# An antibody Fv against a spider condensin subunit domain

Target, the condensin complex subunit 1 C-terminal domain-containing protein of Araneus ventricosus: MTITLFVLASRDTNIIVRKQIIQSLTNILETYPDNPKAQECWLKCVFPLVQDPENTVQAKVLGVVEEKFLQNMLSDRNEEREALFLLLEKLAHGEYLPYQRYLRKAFKCWQNEKKLK

Starting Fv: VH: QVQLQESGPGLVKPSETLSLTCTVSGGSVSSKRWSWIRQPPGKGLEWIGYIFPLGITSYNPSLKSRVTISVDTAKNQFSLNLNSVTAADTAVYYCARQSSRETAYSYQVYGMDVWGQGTPVTVSS VL: DIVMTQSPLSLPVTPGEPASMSCRSSQSLLSKRGKQYLDWYLQKPGQSPQLLIYLASNRFSGVSDRFSGSGSGTNFTLKISRVEAEDVGVYYCMQRVSVPGTFGPGTKVDIK

Backbone model:
Amino acid sequence: MTITLFVLASRDTNIIVRKQIIQSLTNILETYPDNPKAQECWLKCVFPLVQDPENTVQAKVLGVVEEKFLQNMLSDRNEEREALFLLLEKLAHGEYLPYQRYLRKAFKCWQNEKKLK
Amino acid sequence: QVQLQESGPGLVKPSETLSLTCTVSGGSVSSKRWSWIRQPPGKGLEWIGYIFPLGITSYNPSLKSRVTISVDTAKNQFSLNLNSVTAADTAVYYCARQSSRETAYSYQVYGMDVWGQGTPVTVSS
Amino acid sequence: DIVMTQSPLSLPVTPGEPASMSCRSSQSLLSKRGKQYLDWYLQKPGQSPQLLIYLASNRFSGVSDRFSGSGSGTNFTLKISRVEAEDVGVYYCMQRVSVPGTFGPGTKVDIK
Repeated sequence: MTITLFVLASRDTNIIVRKQIIQSLTNILETYPDNPKAQECWLKCVFPLVQDPENTVQAKVLGVVEEKFLQNMLSDRNEEREALFLLLEKLAHGEYLPYQRYLRKAFKCWQNEKKLK
Repeated sequence: QVQLQESGPGLVKPSETLSLTCTVSGGSVSSKRWSWIRQPPGKGLEWIGYIFPLGITSYNPSLKSRVTISVDTAKNQFSLNLNSVTAADTAVYYCARQSSRETAYSYQVYGMDVWGQGTPVTVSS
Repeated sequence: DIVMTQSPLSLPVTPGEPASMSCRSSQSLLSKRGKQYLDWYLQKPGQSPQLLIYLASNRFSGVSDRFSGSGSGTNFTLKISRVEAEDVGVYYCMQRVSVPGTFGPGTKVDIK
């Protein structure tokens, strides 16, 4: 029930609403990176907006995706790598398997910016 | 239910490359963290490194210049290559999996919860 | 690298009696989110290691409730409430707070 309201807010016609939900759900995930509900909300509501038609919304999402995937991948601290791996495990199976296309779009942007893995 | 089995040559000449493969059964290599660990004769355990399936790796800095870990999703296997071996690389080599358990409130990320039997490797002329 | 030490290195035990061993790290194993990244493994004679305790105090699935882990920061303890013959082997602690993960030298538990 609650996640449905977040999905609706993430698709609101008002770009301010979409940007607010991106920030709010990303802050929740940063506070509770191993919480399954926080992960679900972020993956369903934020991650797809990497393809948002509004450039400023798209850029905001790409910034938070970079933090969650690229920066954590480079960390020597296991806790940061764990947060990344938990999200990647969700993307590897089931209902989130199609969401891998959003990660591929982010990789393309990182390649164009010469951020190597 | 998940089982791991190491395979590869038991004898490797100095300066050559040690190549080992871990075959995963009862589960998929595509989603977990897969590790290599070794144990020299009569000694303790040394972590070599791991791979996560998208090619994300982490290596022990003491071995990083010589080690490569890779995954073959089609064969459901992951592999270790260790270049330029010496007698110091003589050990039993283990592959292992690290997984997690989801609760309503958090993920519990385990240590290495499934291990292979180990395969002895001797580096000798 | 974080150096792990264990004491005693050899622990003769009597079946039915309690046993205790310690593990110390050169740096804190406490994460920003309050987790203690310390695991315990048992390697029985001729076998691969097996996970007993993860994150300092959590028993892995199928591990007897005779085993308990405790501690924080740099000092950790594994206890066996009643030793059984099947508990013989080498007990390793391992930190995984940062790369590289490192093991202690082991505590060898033998029946006396």

The site is largely helical. Target Phe85, Leu86 and Leu88 form a hydrophobic surface facing the heavy chain, while target Asp34, Glu79 and Glu82 offer carboxylates to basic light-chain residues. Numbering is sequential along each chain and follows no antibody scheme.

All structures and binding effects described here are computed, not measured. Each round makes one or two replacements in the incumbent, the best design so far, and is judged against it.

## The light-chain contacts and the first heavy-chain loop

In round 1, light-chain Tyr37 to His gives a large predicted loss in affinity. The tyrosine lies against target Glu79 and Glu82 and hydrogen-bonds to the latter, whereas histidine hardly reaches Glu82. Heavy-chain hydrogen bonds to target Asn78 and Arg81 also disappear. The shorter ring probably cannot span the gap, and tyrosine stays.

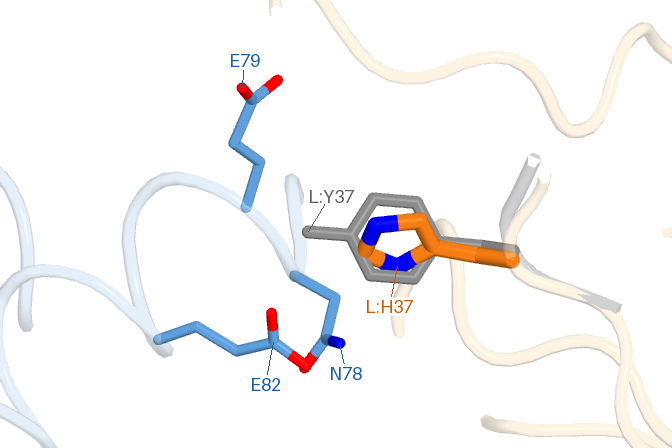
Light-chain Tyr37 (gray) to His (orange), with target Asn78, Glu79 and Glu82 in blue. Here and below, any dashes link polar atoms that lie close in one sampled model; a bond that most other predictions lack is treated as absent in the text.

Round 2 pairs heavy-chain Lys32 to Ser with light-chain Ser98 to Leu, which together are estimated to boost binding. Leucine rests against target Asp76 and Arg77, which serine only grazes, while heavy-chain position 32 makes marginal contact before and after. Nearby, heavy-chain Pro53 gains contact with target Phe85 and Leu88. Neither replacement can take sole credit, and both enter the incumbent.

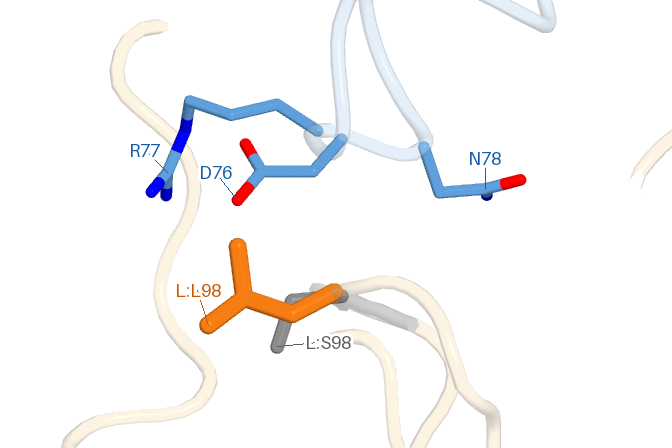
Light-chain Ser98 to Leu, with target Asp76, Arg77 and Asn78.

## The third heavy-chain loop

When round 3 introduces heavy-chain Tyr107 to Thr, the modelled complex is tighter. Threonine gives up the ring's contacts with target Pro36, Gln39 and Lys90, but still meets Leu86. It keeps the main-chain hydrogen bond with target Asp34 and adds another from its hydroxyl to that residue's backbone. A compact side chain may fit better here, and Thr107 is carried forward.

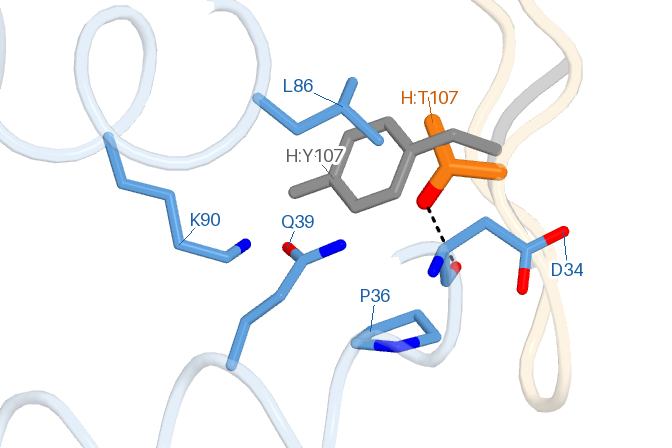
Heavy-chain Tyr107 to Thr, with target Asp34, Pro36, Gln39, Leu86 and Lys90.

Following heavy-chain Ala104 to Glu in round 4, predicted binding is essentially unchanged. Either residue merely brushes target Pro36, and the carboxylate finds no partner. Alanine stays.

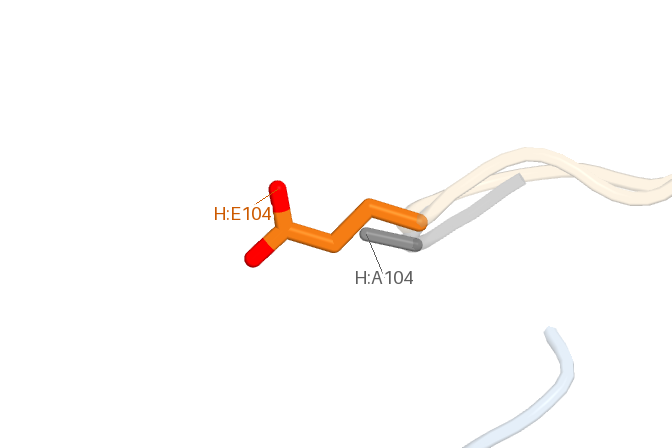
Heavy-chain Ala104 to Glu, with no target residue near enough to draw.

## The hydrophobic surface and the acidic rim

Round 5 combines heavy-chain Arg33 to Phe with light-chain Lys35 to Asn, and binding is expected to be neither stronger nor weaker. Phenylalanine keeps contact with target Phe85 and adds Glu82, but cannot hydrogen-bond to Asn78. Asparagine loses the salt bridge to target Asp34, which light-chain Arg33 takes over, perhaps in compensation. Neither replacement is kept.

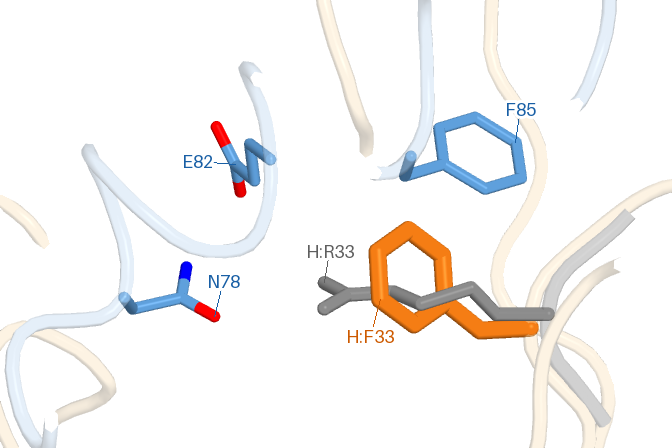
Heavy-chain Arg33 to Phe, with target Asn78, Glu82 and Phe85.

For round 6, heavy-chain Leu54 to Val with heavy-chain Glu102 to Asp, the prediction is much poorer binding. Valine exchanges contacts with target Leu88 and Gln100 for one with Leu103, and neighbouring heavy-chain Phe52 and Pro53 lose some hydrophobic contact. Aspartate retains both the contact with target Pro36 and the salt bridge to Lys90. The round cannot separate the two shortenings, and both are dropped.

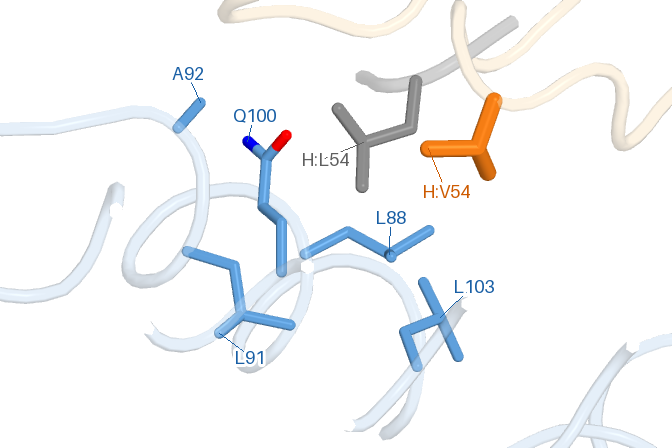
Heavy-chain Leu54 to Val, with target Leu88, Gln100 and Leu103 among the residues drawn.

In round 7, light-chain Leu30 to Trp yields no real change in computed affinity. Leucine only skims target Arg77, and the larger indole finds no lasting contact. The incumbent stands.

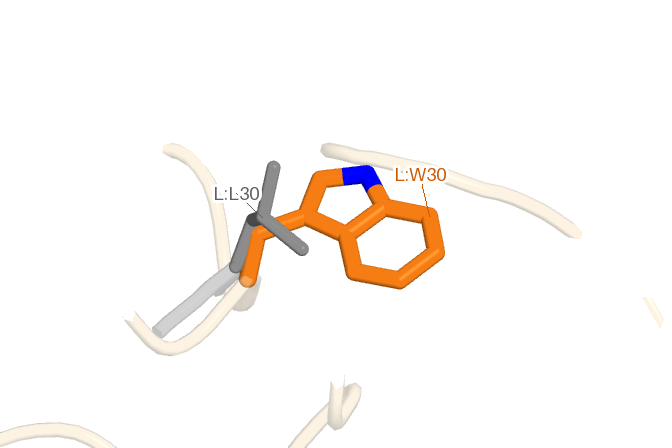
Light-chain Leu30 to Trp, with no target residue near enough to draw.

Round 8 joins heavy-chain Arg33 to Tyr with heavy-chain Leu54 to Val, a pair estimated to leave binding about the same. Tyrosine meets target Phe85 without bonding to Asn78, and valine largely withdraws from target Leu88 and Gln100. Tolerance of valine here casts suspicion on heavy-chain Asp102 in round 6, although its contacts show no defect and it is not tested alone. Neither replacement is adopted.

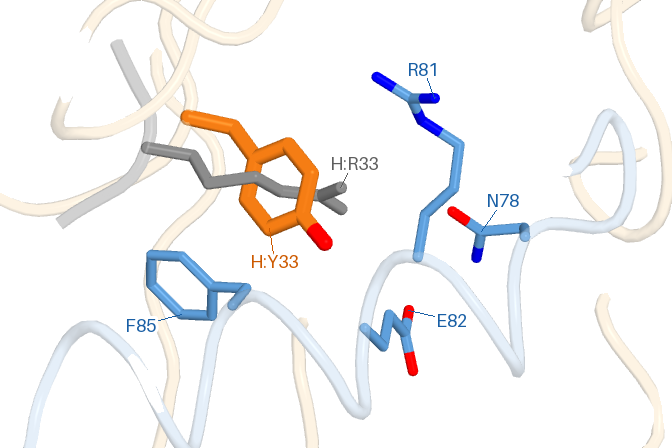
Heavy-chain Arg33 to Tyr, with target Asn78, Arg81, Glu82 and Phe85.

When round 9 introduces heavy-chain Tyr50 to Arg, the modelled complex is weaker. The hydrogen bond to target Arg81 gives way to a glancing contact with Asn78, and hydrophobic contacts with target Leu84 and Phe85 thin out. A positive charge near target Arg81 is a plausible cause. Tyrosine stays.

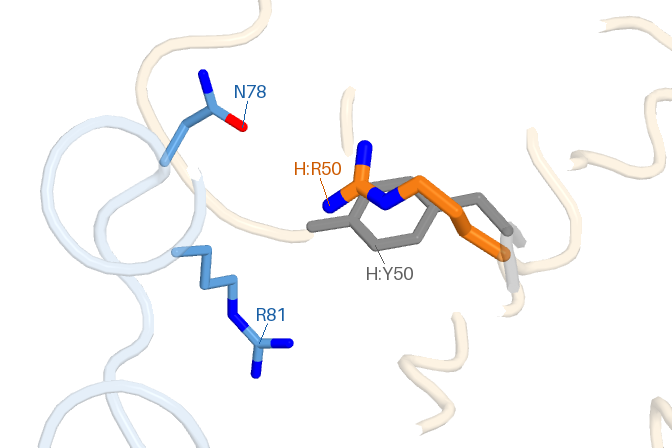
Heavy-chain Tyr50 to Arg, with target Asn78 and Arg81.

Following heavy-chain Leu54 to Asn and light-chain Arg33 to His in round 10, predicted binding is impaired. Polar asparagine scarcely meets target Leu88 and loses Gln100. Histidine hydrogen-bonds to target Glu79 and the Glu30 backbone but, being mostly neutral, lacks arginine's salt bridges to both. Either loss could matter, and the pair is discarded.

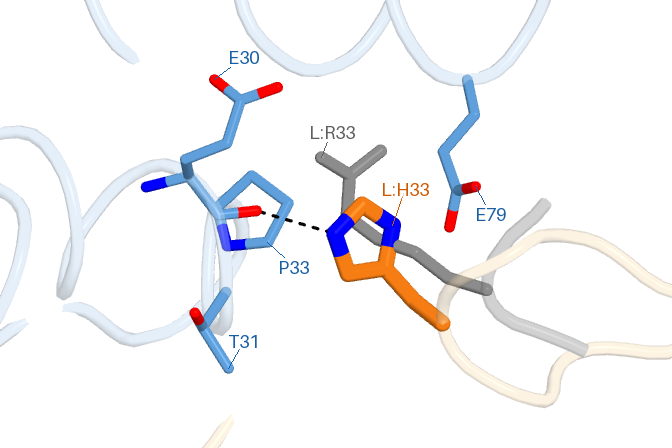
Light-chain Arg33 to His, with target Glu30, Thr31, Pro33 and Glu79.

## The third light-chain loop

In round 11, light-chain Val97 to Tyr is expected neither to strengthen nor to weaken binding. Both residues bond to target Asn78 backbone to backbone, which presumably makes the side chain secondary. Valine stays.

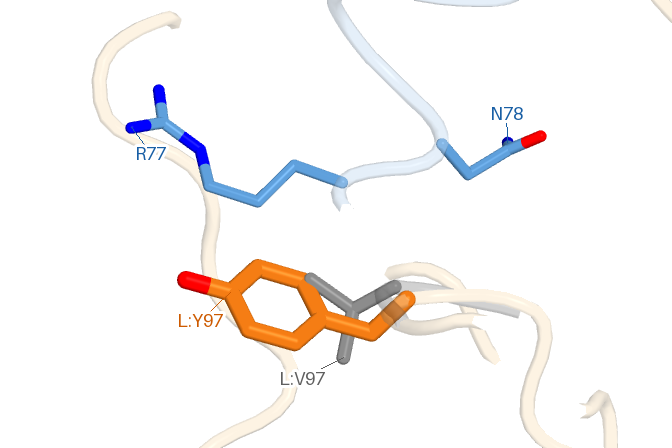
Light-chain Val97 to Tyr, with target Arg77 and Asn78.

For round 12, light-chain Leu98 to Lys, the prediction is that binding is largely unaffected. A snug contact with target Arg77 becomes a meeting of like charges, possibly offset by a new salt bridge from light-chain Lys32 to target Glu80. Leucine remains, though it appears dispensable.

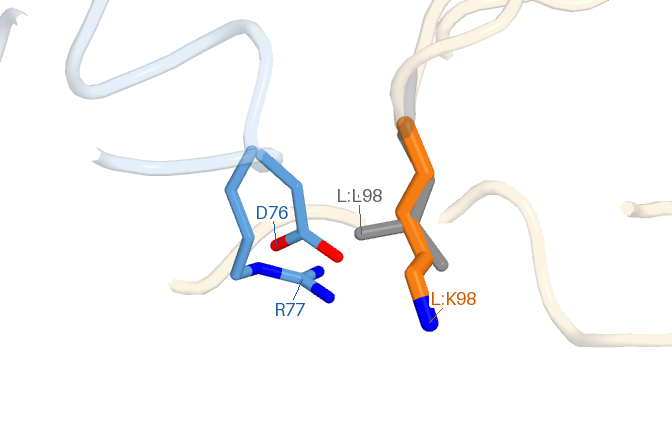
Light-chain Leu98 to Lys, with target Asp76 and Arg77.

## Across the heavy-chain loops

In round 13, heavy-chain Ser106 to Thr brings no appreciable change in computed affinity. Threonine turns a faint contact with target Asp34 into a hydrogen bond, which may only repay the cost of displacing water. Serine stays.

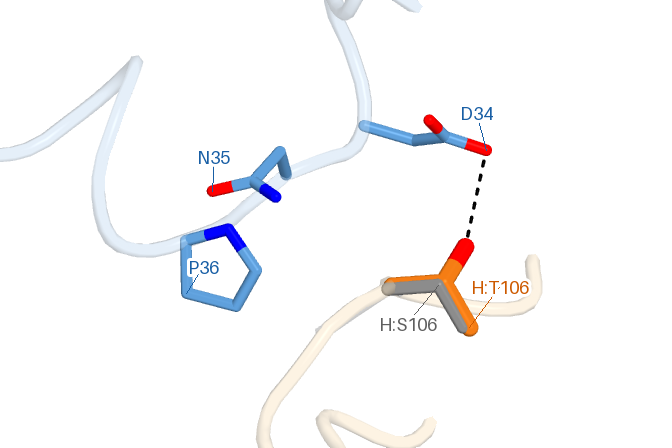
Heavy-chain Ser106 to Thr, with target Asp34, Asn35 and Pro36.

In round 14, heavy-chain Ser100 to Tyr is estimated to boost binding. Tyrosine preserves serine's hydrogen bond to target Glu89 and lays its ring against Phe85, Leu86 and Glu89. Heavy-chain Ser31 also bonds to that glutamate, while heavy-chain Ser58 takes over from Tyr50 at target Arg81. Covering more hydrophobic surface probably explains the gain, and Tyr100 joins the incumbent.

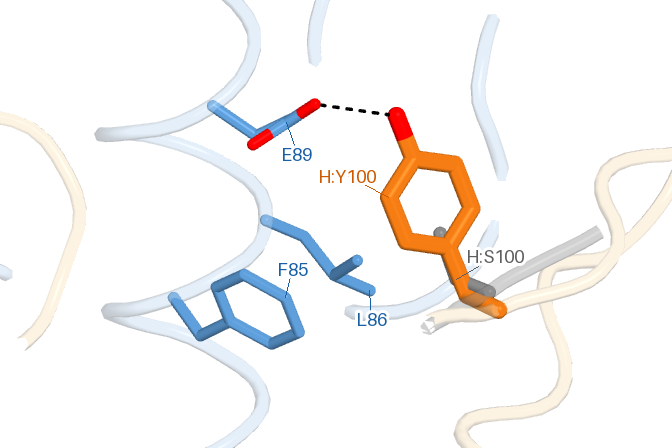
Heavy-chain Ser100 to Tyr, with target Phe85, Leu86 and Glu89.

When round 15 introduces heavy-chain Tyr100 to Phe and heavy-chain Thr107 to Ile, the modelled complex is about as tight as before. The hydroxyl bonds to target Glu89 and Asp34 vanish, but the ring contacts and main-chain bond survive, and isoleucine reaches target Pro36. Shape therefore seems to matter more than either hydroxyl. The incumbent stands.

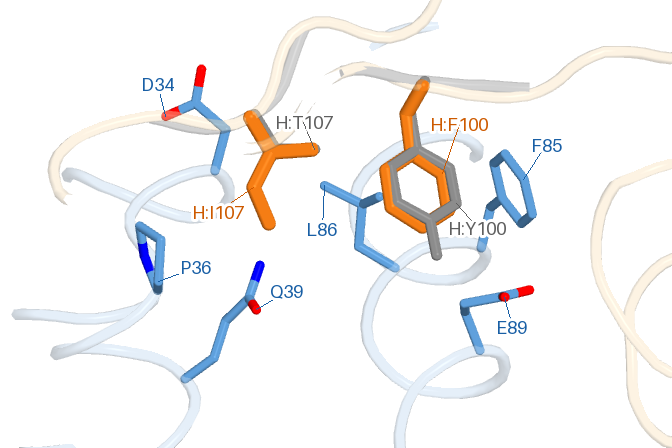
Heavy-chain Tyr100 to Phe and Thr107 to Ile, with target Asp34, Pro36, Gln39, Phe85, Leu86 and Glu89.

Following heavy-chain Ser32 to Ala and heavy-chain Ala104 to Pro in round 16, predicted binding is much the same. Position 32 bonds to target Glu89 through its backbone, as alanine still can, and position 104 stays at the fringe of target Pro36. Neither replacement is kept.

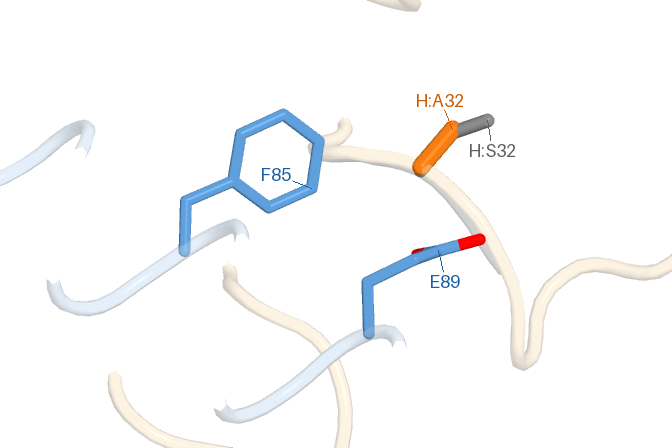
Heavy-chain Ser32 to Ala, with target Phe85 and Glu89.

In round 17, heavy-chain Ile56 to Thr is expected to make binding neither stronger nor weaker. Threonine holds target Met73 but loses Leu88, which other heavy-chain residues also cover. Isoleucine stays.

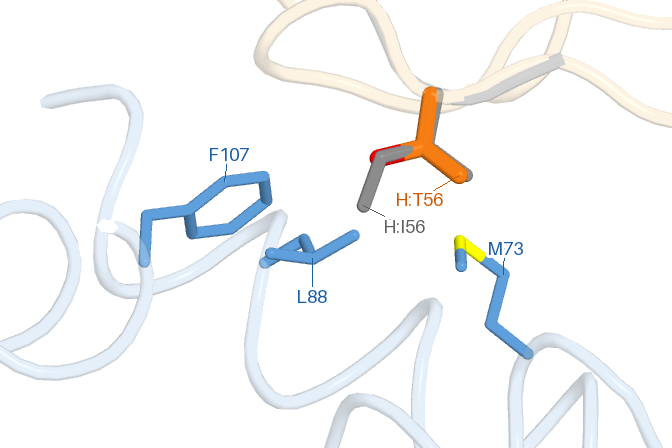
Heavy-chain Ile56 to Thr, with target Met73, Leu88 and Phe107.

## The interface as a whole

The best design is the incumbent from round 14, carrying heavy-chain Lys32 to Ser, Ser100 to Tyr and Tyr107 to Thr, plus light-chain Ser98 to Leu. Its predicted binding is far better than that of the starting Fv, and its interface is modelled with confidence.

Final Fv: VH: QVQLQESGPGLVKPSETLSLTCTVSGGSVSSSRWSWIRQPPGKGLEWIGYIFPLGITSYNPSLKSRVTISVDTAKNQFSLNLNSVTAADTAVYYCARQSYRETAYSTQVYGMDVWGQGTPVTVSS VL: DIVMTQSPLSLPVTPGEPASMSCRSSQSLLSKRGKQYLDWYLQKPGQSPQLLIYLASNRFSGVSDRFSGSGSGTNFTLKISRVEAEDVGVYYCMQRVLVPGTFGPGTKVDIK

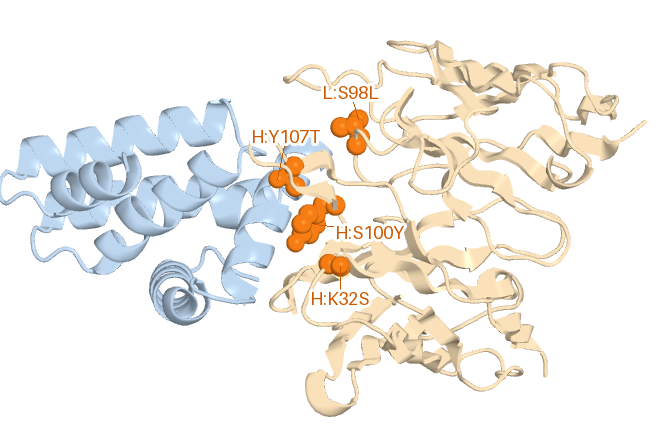
The final complex, with the target pale blue, the Fv pale orange and the replaced side chains as orange spheres.

On the heavy chain, the predictions favor an aromatic ring at position 100 over target Phe85 and Leu86, and a compact, beta-branched residue at 107, whose backbone pairs with target Asp34. Heavy-chain Phe52, Pro53 and Val109 complete the hydrophobic cover. A small residue at heavy-chain 32 and leucine at light-chain 98 are favored as a pair, with their separate shares unresolved.

Against the target's acids, the favored designs keep light-chain Tyr37 bonded to target Glu82, alongside salt bridges from light-chain Arg33, Lys35 and Arg96. Light-chain 30 and 97 and heavy-chain 56, 104 and 106 accept the replacements tried without benefit. The predictions argue against histidine at light-chain 37 and arginine at heavy-chain 50. They also disfavor shortening heavy-chain 54 and 102 together, and combining a polar heavy-chain 54 with loss of the charge at light-chain 33.